# Reading a nanobody interface on a Pseudomonas monooxygenase family protein

The target, an antibiotic biosynthesis monooxygenase family protein from Pseudomonas: MFARVMTIQIQSGKLEEATAVYRDYVLPVARQQKGFVSALLLTDARTGKAVSTTVWETEANQNADAANGYIQRELARIGTLIVTPPTQEAFEVSVHTYS

The starting binder, a nanobody numbered sequentially along its chain: QVQLQESGGGLVQAGGSLRLSCAASGHTENILVMGWFRQAPGKEREFVGAISWDSDITSYADSVKDRFTISRDNAKNTVYLEMNNLKPEDTAVYYCAAWVFYLLKNGNFDITRYWGQGTQVTVSS

A model of the two together, with the target as the first chain:
């Protein structure tokens, strides 16, 4: 499994709106992509920092998700709510567990 | 690469109006957002407003809300800032900014921010 981690600085007072865009528009589209496994959005209301983690079955699935234009469209949708360009990193998932 | 060219700055009396333009050239098909920042003397550069490149979704700083309007013309790769009811505290160098998406060789992506050179807006009392 492979993960993309995005770090986002959200504009002051826009955290709730950005969370709603992720939940209602970004996530439903991501869940329909081939190889989607799971997603987490972490937020810190004190700082406006958010971290999005998406998990894919294969590296090819993750790369296709980046290349098909869907991420670009979703970033354009939320881009007015963020302060600086997001950073992102890709990882192989070495350990995965749940309760 | 993306180049940003601003125009429309100048001197205006308080209560007046001014319209700034910013034209993007180069690799413009992957623009995500365009917007405006400003920097007054002795202050840090601050966000003014931004517009999504594929929709009319906008965002504004509280200090300019209801006075400033951002619009776009994708055919000309141009963003506009219409400034109304100008105040002396709006005096600043106004910078155009664009966020551009790049797909990398490794199947990853990057987002790069580009700046214009700035245009001076001076509001006299």
């Amino acid at each position: 499994m492979f993960a993309r981690v995005m770090t986002i600085q959200i504009q002051s007072g826009k955290l709730e709106e950005a969370t709603a865009v992720y939940r209602d528009y970004v996530l439903p589209v991501a869940r329909q992509q081939k190889g989607f496994v799971s997603a987490l959005l972490l937020t810190d209301a004190r700082t406006g920092k958010a971290v999005s983690t998406t998990v894919w079955e294969t590296e090819a699935n993750q790369n296709a998700d980046a290349a098909n234009g869907y991420i670009q469209r979703e970033l354009a949708r939320i881009g007015t709510l963020i302060v600086t360009p997001p950073t992102q990193e890709a990882f192989e998932v070495s350990v995965h567990t749940y309760s | 690469q993306v180049q940003l060219q601003e125009s429309g700055g100048g001197l205006v009396q308080a209560g007046g109006s001014l319209r700034l333009s910013c034209a993007a050239s180069g690799h413009t098909e992957n623009i995500l957002v365009m917007g405006w920042f400003r920097q007054a003397p002795g202050k840090e550069r601050e966000f003014v407003g931004a517009i999504s490149w594929d929709s009319d979704i906008t965002s504004y700083a509280d200090s300019v809300k209801d006075r400033f309007t951002i619009s776009r013309d994708n055919a000309k790769n141009t963003v506009y800032l219409e400034m109304n009811n100008l105040k002396p505290e709006d005096t600043a160098v106004y910078y155009c900014a664009a966020w551009v998406f790049y797909l990398l060789k490794n199947g990853n992506f990057d987002i790069t921010r580009y700046w214009g050179q700035g245009t001076q807006v001076t509001v006299s009392s």

The site centres on the target's helical stretch from Ile71 to Leu81 and the following loop, Ile82 to Pro86, with Arg4, Met6 and Gln88 on nearby strands. The binder's CDR1 and CDR2 loops lie against the helix, while CDR3 spreads over helix, loop and strands. Every structure and effect here is computed, a model's judgement of the interface rather than a measurement.

## CDR2 and the target helix

Round 1 pairs A50I with S59D. Binder Ala50 and Ser59 both rest on target Thr80, and the serine also hydrogen-bonds to its backbone. Once these substitutions are made, the predicted interaction is preserved, and the starting design remains the current lead. Ile50 still touches Thr80, while Asp59 trades the backbone bond for a hydrogen bond to target Gln11 and a salt bridge with Lys14. Gains and losses may cancel.

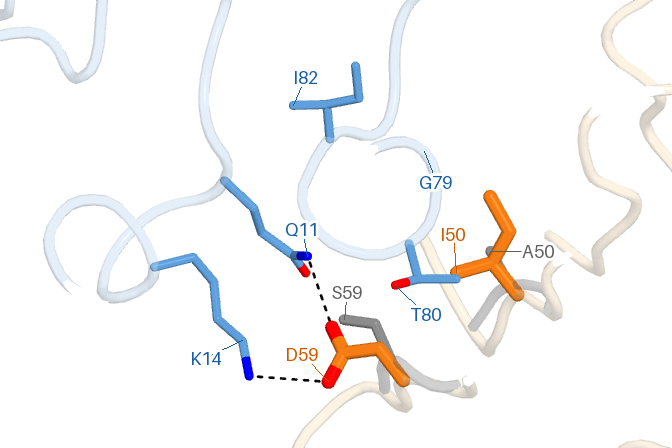
S59D and A50I near target Gln11, Lys14 and Thr80, with old side chains in gray, new ones in orange and target residues in blue. These views use one predicted model apiece and draw its polar contacts as dashes; only those that persist from model to model count as bonds in the text.

Round 2 combines I51L and S52H. Binder Ile51 grazes target Thr80, and Ser52 hydrogen-bonds to the backbone of target Ala76. The predicted hold is far looser, and the pair is dropped. The model cannot place this variant reliably. A histidine ring may fit poorly against the helix, but the two substitutions cannot be separated.

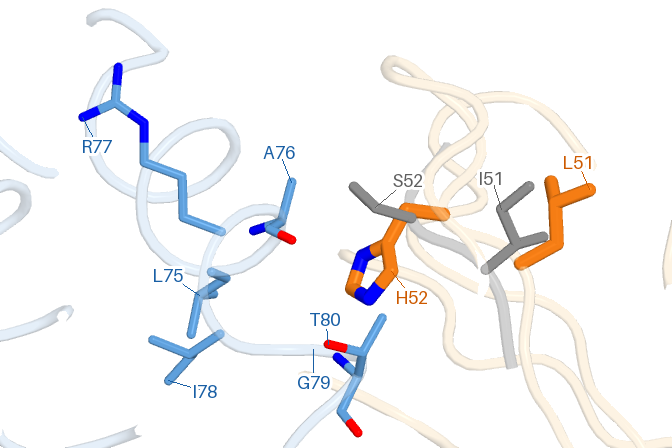
S52H and I51L beside target Ala76, Arg77 and Thr80.

Round 3 makes I57H and S59I, where binder Ile57 lies against target Arg77 and Ser59 bonds to the Thr80 backbone. Should the binder carry both, its affinity is expected to fall, so neither is kept. No dependable pose emerges. Isoleucine at 59 cannot form a side-chain hydrogen bond, which is one possible cost.

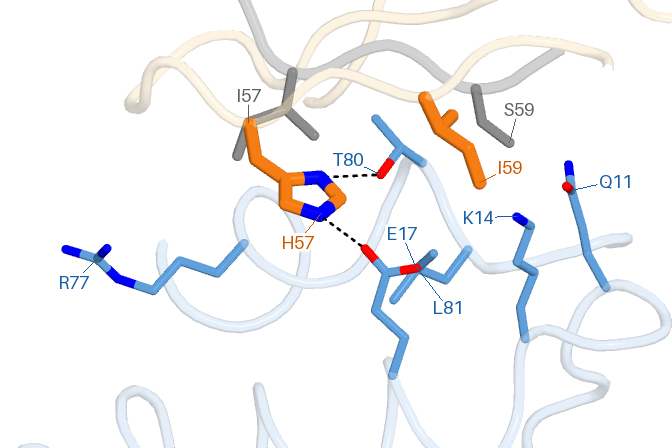
S59I and I57H near target Lys14, Arg77 and Thr80.

Round 4 tests T58I, at a binder residue that only brushes target Thr80. Predicted binding remains comparable, and the current lead stands. Ile58 makes no lasting contact, so its extra hydrophobic surface probably goes unused.

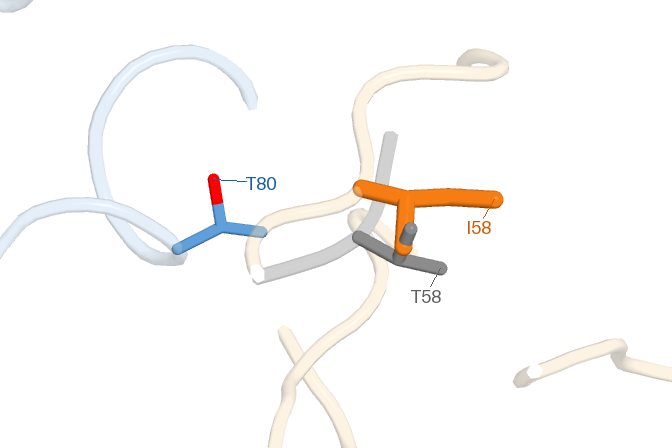
T58I beside target Thr80.

Round 5 joins S52R to I111Y. Binder Ser52 bonds to the target's Ala76 backbone, and Ile111, in CDR3, sits against target Leu75, Pro85 and Pro86. The pair is predicted to hurt binding and is discarded. The pose is uncertain: Arg52 might be repelled by target Arg77, or tyrosine might crowd the prolines.

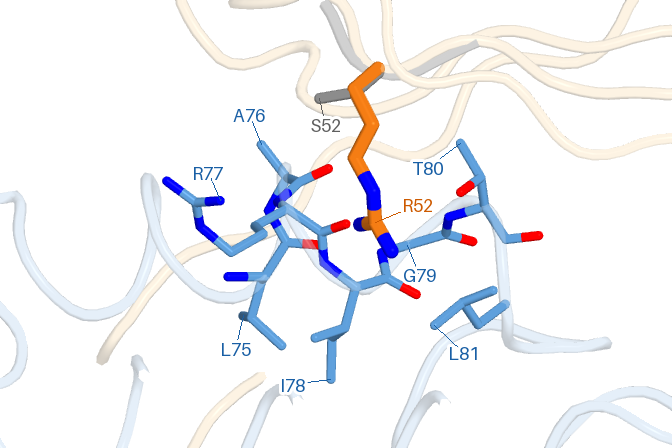
S52R laid onto the earlier design's pose, near target Ala76, Arg77 and Thr80.

## Around target Asn63, Gln72 and Gln88

Round 6 introduces N108Y. Binder Asn108 lightly touches target Arg4, Asn63, Gln88 and Ala90. With tyrosine there, the modelled interaction is about as strong, and the current lead is unchanged. The ring only skims Gln88 and Ala90. Elsewhere, binder Phe101 gains target Ile71 while Phe109 loses Arg4, among other shifts that seem to balance.

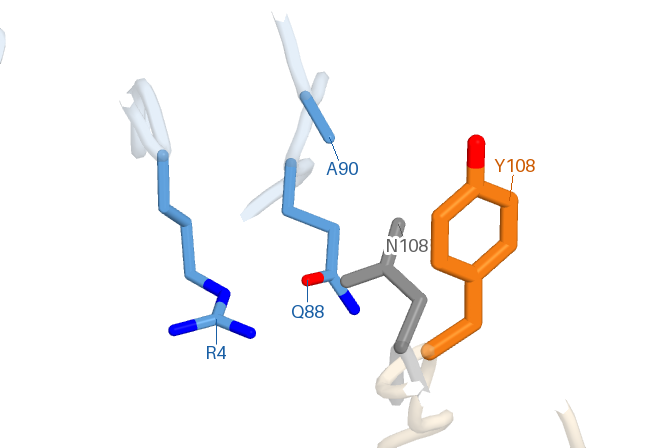
N108Y near target Arg4, Gln88 and Ala90.

Round 7 brings N30L and T58H, at binder residues that graze target Gln72 and Thr80 respectively. The predicted hold is neither tighter nor looser, and neither is retained. Leu30 has no consistent partner and His58 just reaches Thr80, suggesting that both positions are peripheral.

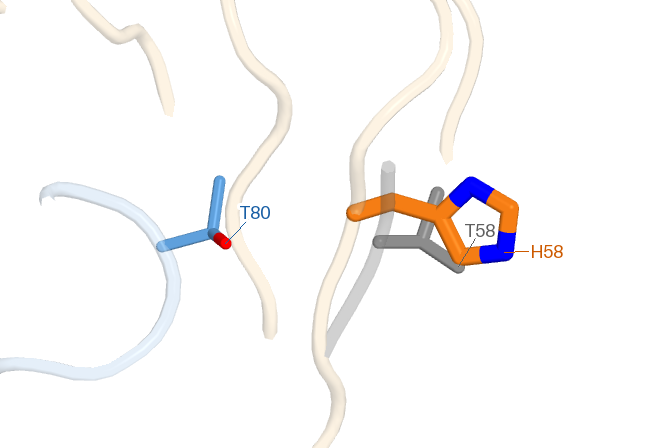
T58H beside target Thr80.

Round 8 tries N106L, where binder Asn106 is in slight contact with target Asn63. Affinity is expected to hold steady, so the current lead stays. Leucine is equally marginal, and a new hydrogen bond from the binder's Gly107 backbone to target Arg4 brings no evident benefit.

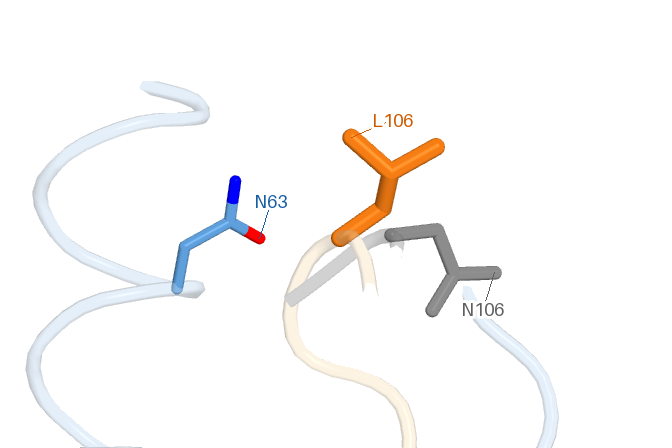
N106L beside target Asn63.

## Along the helix and its flanks

Round 9 couples M34V with S52E. Binder Met34 has no regular target contact, and Ser52 bonds to the target's Ala76 backbone. Predicted binding improves, and this variant becomes the current lead. Glu52 lies against Ala76 and Arg77, Val34 stays out of contact, and binder Phe101 picks up target Ile71. A negative charge near Arg77 would fit the poorer results with histidine and arginine at 52. However, no salt bridge is seen, and Val34 could contribute indirectly.

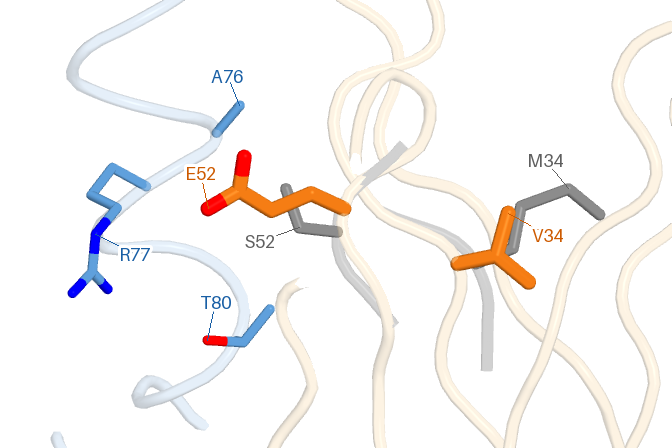
S52E and M34V, with target Ala76, Arg77 and Thr80.

Round 10 makes I51T and N108S. In the current lead, binder Ile51 brushes target Thr80 and Asn108 hydrogen-bonds to target Gln88. The pair is predicted to be neutral and is not adopted. Thr51 and Ser108 reproduce those contacts. Tolerance of threonine at 51 casts some suspicion on His52 in round 2.

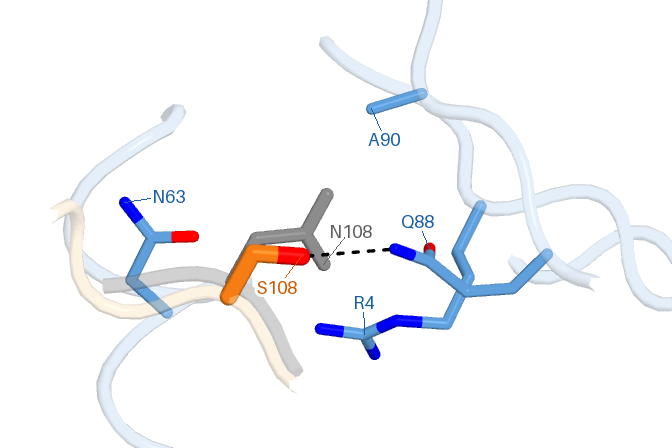
N108S near target Arg4, Asn63, Gln88 and Ala90.

Round 11 pairs V33R with S59D. Binder Val33 nestles against target Ala76 and Gly79, and Ser59 bonds to the Thr80 backbone. Once both are made, the predicted interaction is severely undermined, and they are set aside. No credible pose results. Since Asp59 is tolerated in round 1, albeit in another background, Arg33 is the likelier cause: a long, charged side chain probably finds no room so close to the helix.

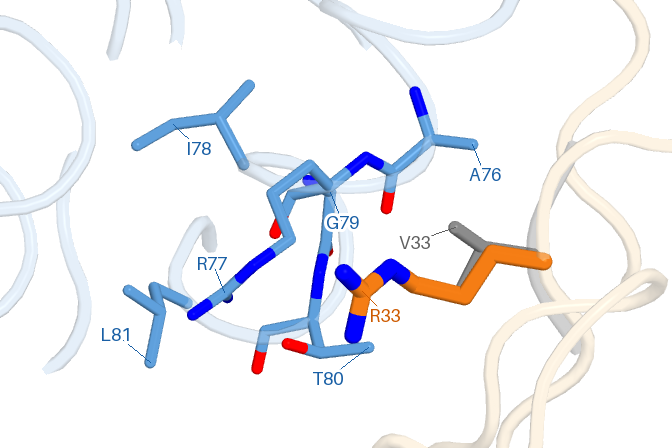
V33R laid onto the earlier design's pose, near target Ala76, Gly79 and Thr80.

Round 12 tests R113Q, where binder Arg113 leans on target Pro85. The computed hold is much the same, and arginine stays. Glutamine also reaches Pro85, so this contact apparently needs no charge.

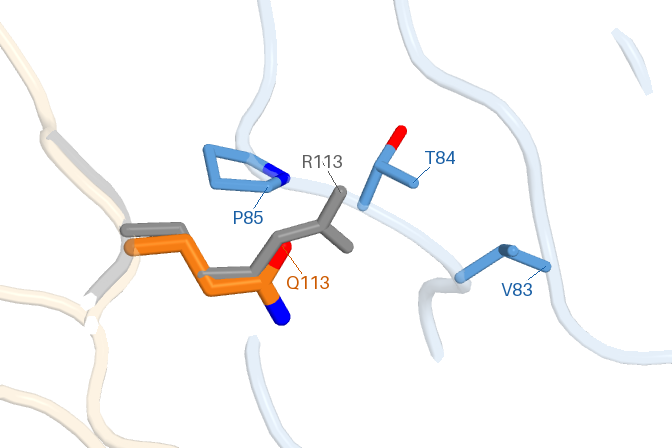
R113Q near target Val83, Thr84 and Pro85.

Round 13 introduces L32M. Binder Leu32 covers target Gln72 and Ala76. With methionine, expected affinity holds steady, leaving the current lead in place. Met32 keeps both contacts and adds target Leu75, suggesting that either hydrophobic side chain serves.

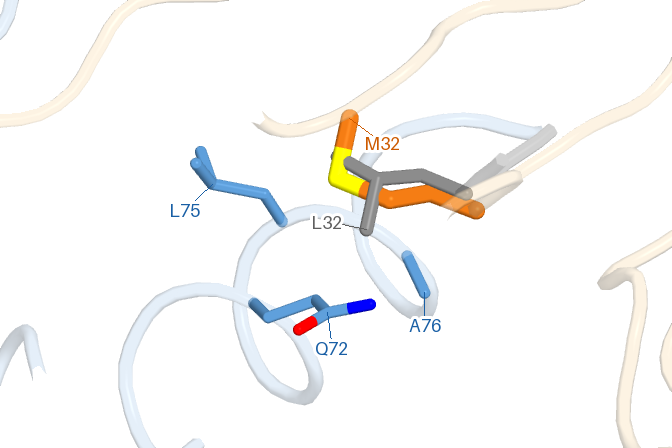
L32M against target Gln72, Leu75 and Ala76.

## CDR3 and the neighbouring loops

Round 14 combines F101M and G107I. Binder Phe101 sits on target Ile71, Gln72 and Leu75, while Gly107 skims target Asn63 and Ala66. Predicted binding deteriorates sharply, and the pair is dropped. The model settles on no convincing arrangement. Losing the aromatic ring could cost packing, and replacing glycine could strain the loop or cause a clash.

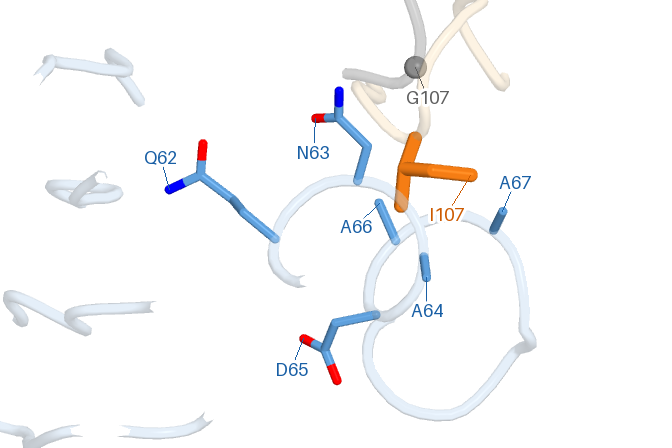
G107I laid onto the earlier design's pose, near target Asn63, Ala66 and Ala67.

Round 15 tries N30Q, at the binder residue grazing target Gln72. The substitution is predicted to be neutral and is not kept. The longer amide makes the same faint contact, again consistent with a peripheral position.

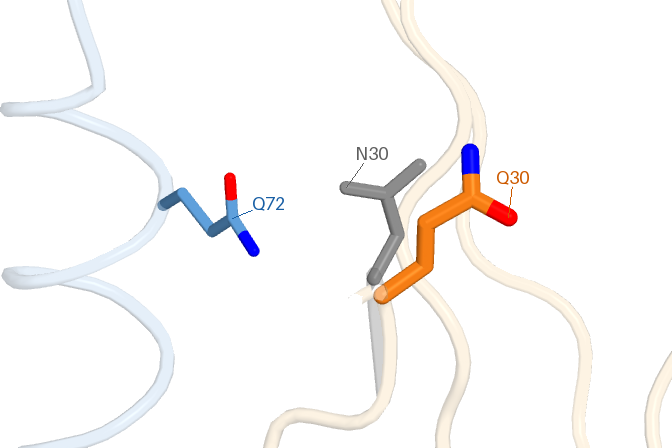
N30Q beside target Gln72.

Round 16 makes W99F. Binder Trp99 spans target Gly79 and the loop from Ile82 to Pro86. With phenylalanine, the predicted interaction is strengthened, giving a new current lead. Phe99 touches only Ile82, Thr84 and Pro85, while binder Arg113 gains a hydrogen bond to the backbone of target Val83. The smaller ring may let the two surfaces settle together more closely.

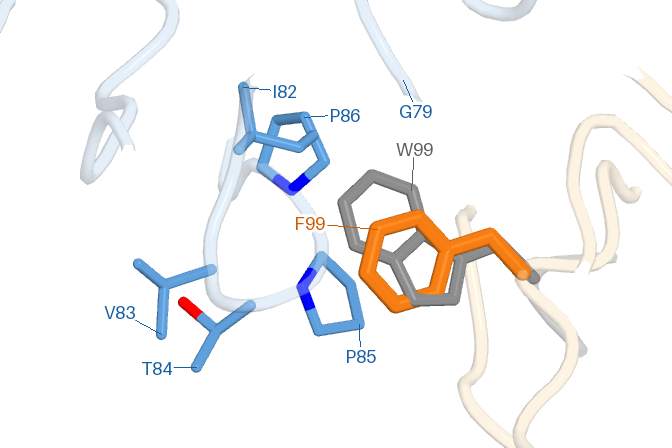
W99F against target Ile82, Thr84 and Pro85.

Round 17 pairs I57R with I111V. Binder Ile57 rests on target Arg77, and Ile111 on target Leu75, Pro85 and Pro86. The predicted hold is tighter, and both are carried forward. Val111 keeps the prolines but loses Leu75, and Arg57 lies against Arg77 despite their like charges. These contacts do not explain the gain, and neither substitution can be credited alone.

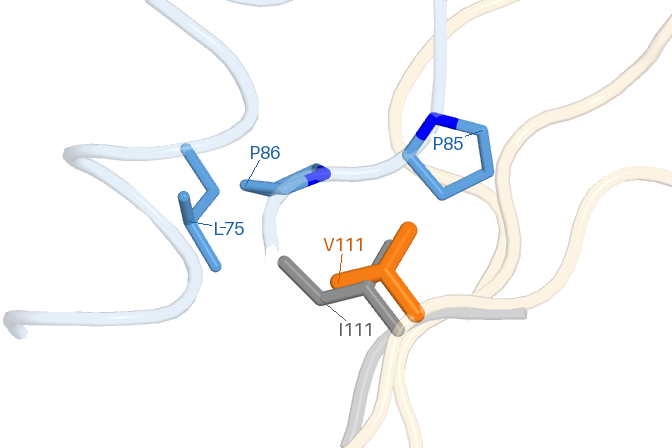
I111V near target Leu75, Pro85 and Pro86.

## The interface as a whole

The best design carries M34V, S52E, I57R, W99F and I111V: QVQLQESGGGLVQAGGSLRLSCAASGHTENILVVGWFRQAPGKEREFVGAIEWDSDRTSYADSVKDRFTISRDNAKNTVYLEMNNLKPEDTAVYYCAAFVFYLLKNGNFDVTRYWGQGTQVTVSS

Its predicted binding is far better than that of the starting design, though the modelled interface is only moderately confident.

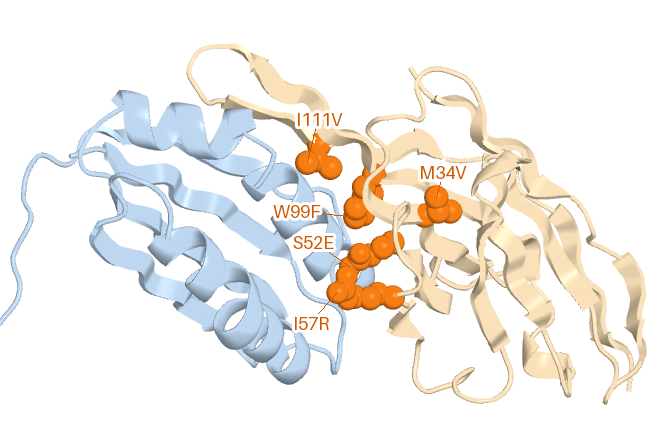
The final complex, with the target in pale blue, the binder in pale orange and side chains that differ from the start as orange spheres.

The predictions favor a largely hydrophobic CDR3. Binder Phe101 covers target Gln72 and Leu75, and Phe109, never varied, bridges the target's helix and strands. Against the target's Ile82 to Pro86 loop, phenylalanine is preferred to tryptophan at binder position 99, and the best design has a compact valine at 111.

Along the target helix, they favor leucine or methionine at binder position 32, the small valine at 33, and a hydrogen-bonding side chain at 59. Glutamate at 52 with Val34, and arginine at 57 with Val111, are supported only as pairs. The substitutions tried at 30, 58, 106 and 108 offer no predicted gain.

The predictions argue against arginine at binder position 33, histidine or arginine at 52, tyrosine at 111, His57 with Ile59, and Met101 with Ile107, although each warning comes from a double substitution. Overall, they favor side chains that fit the available space over those that simply add bulk.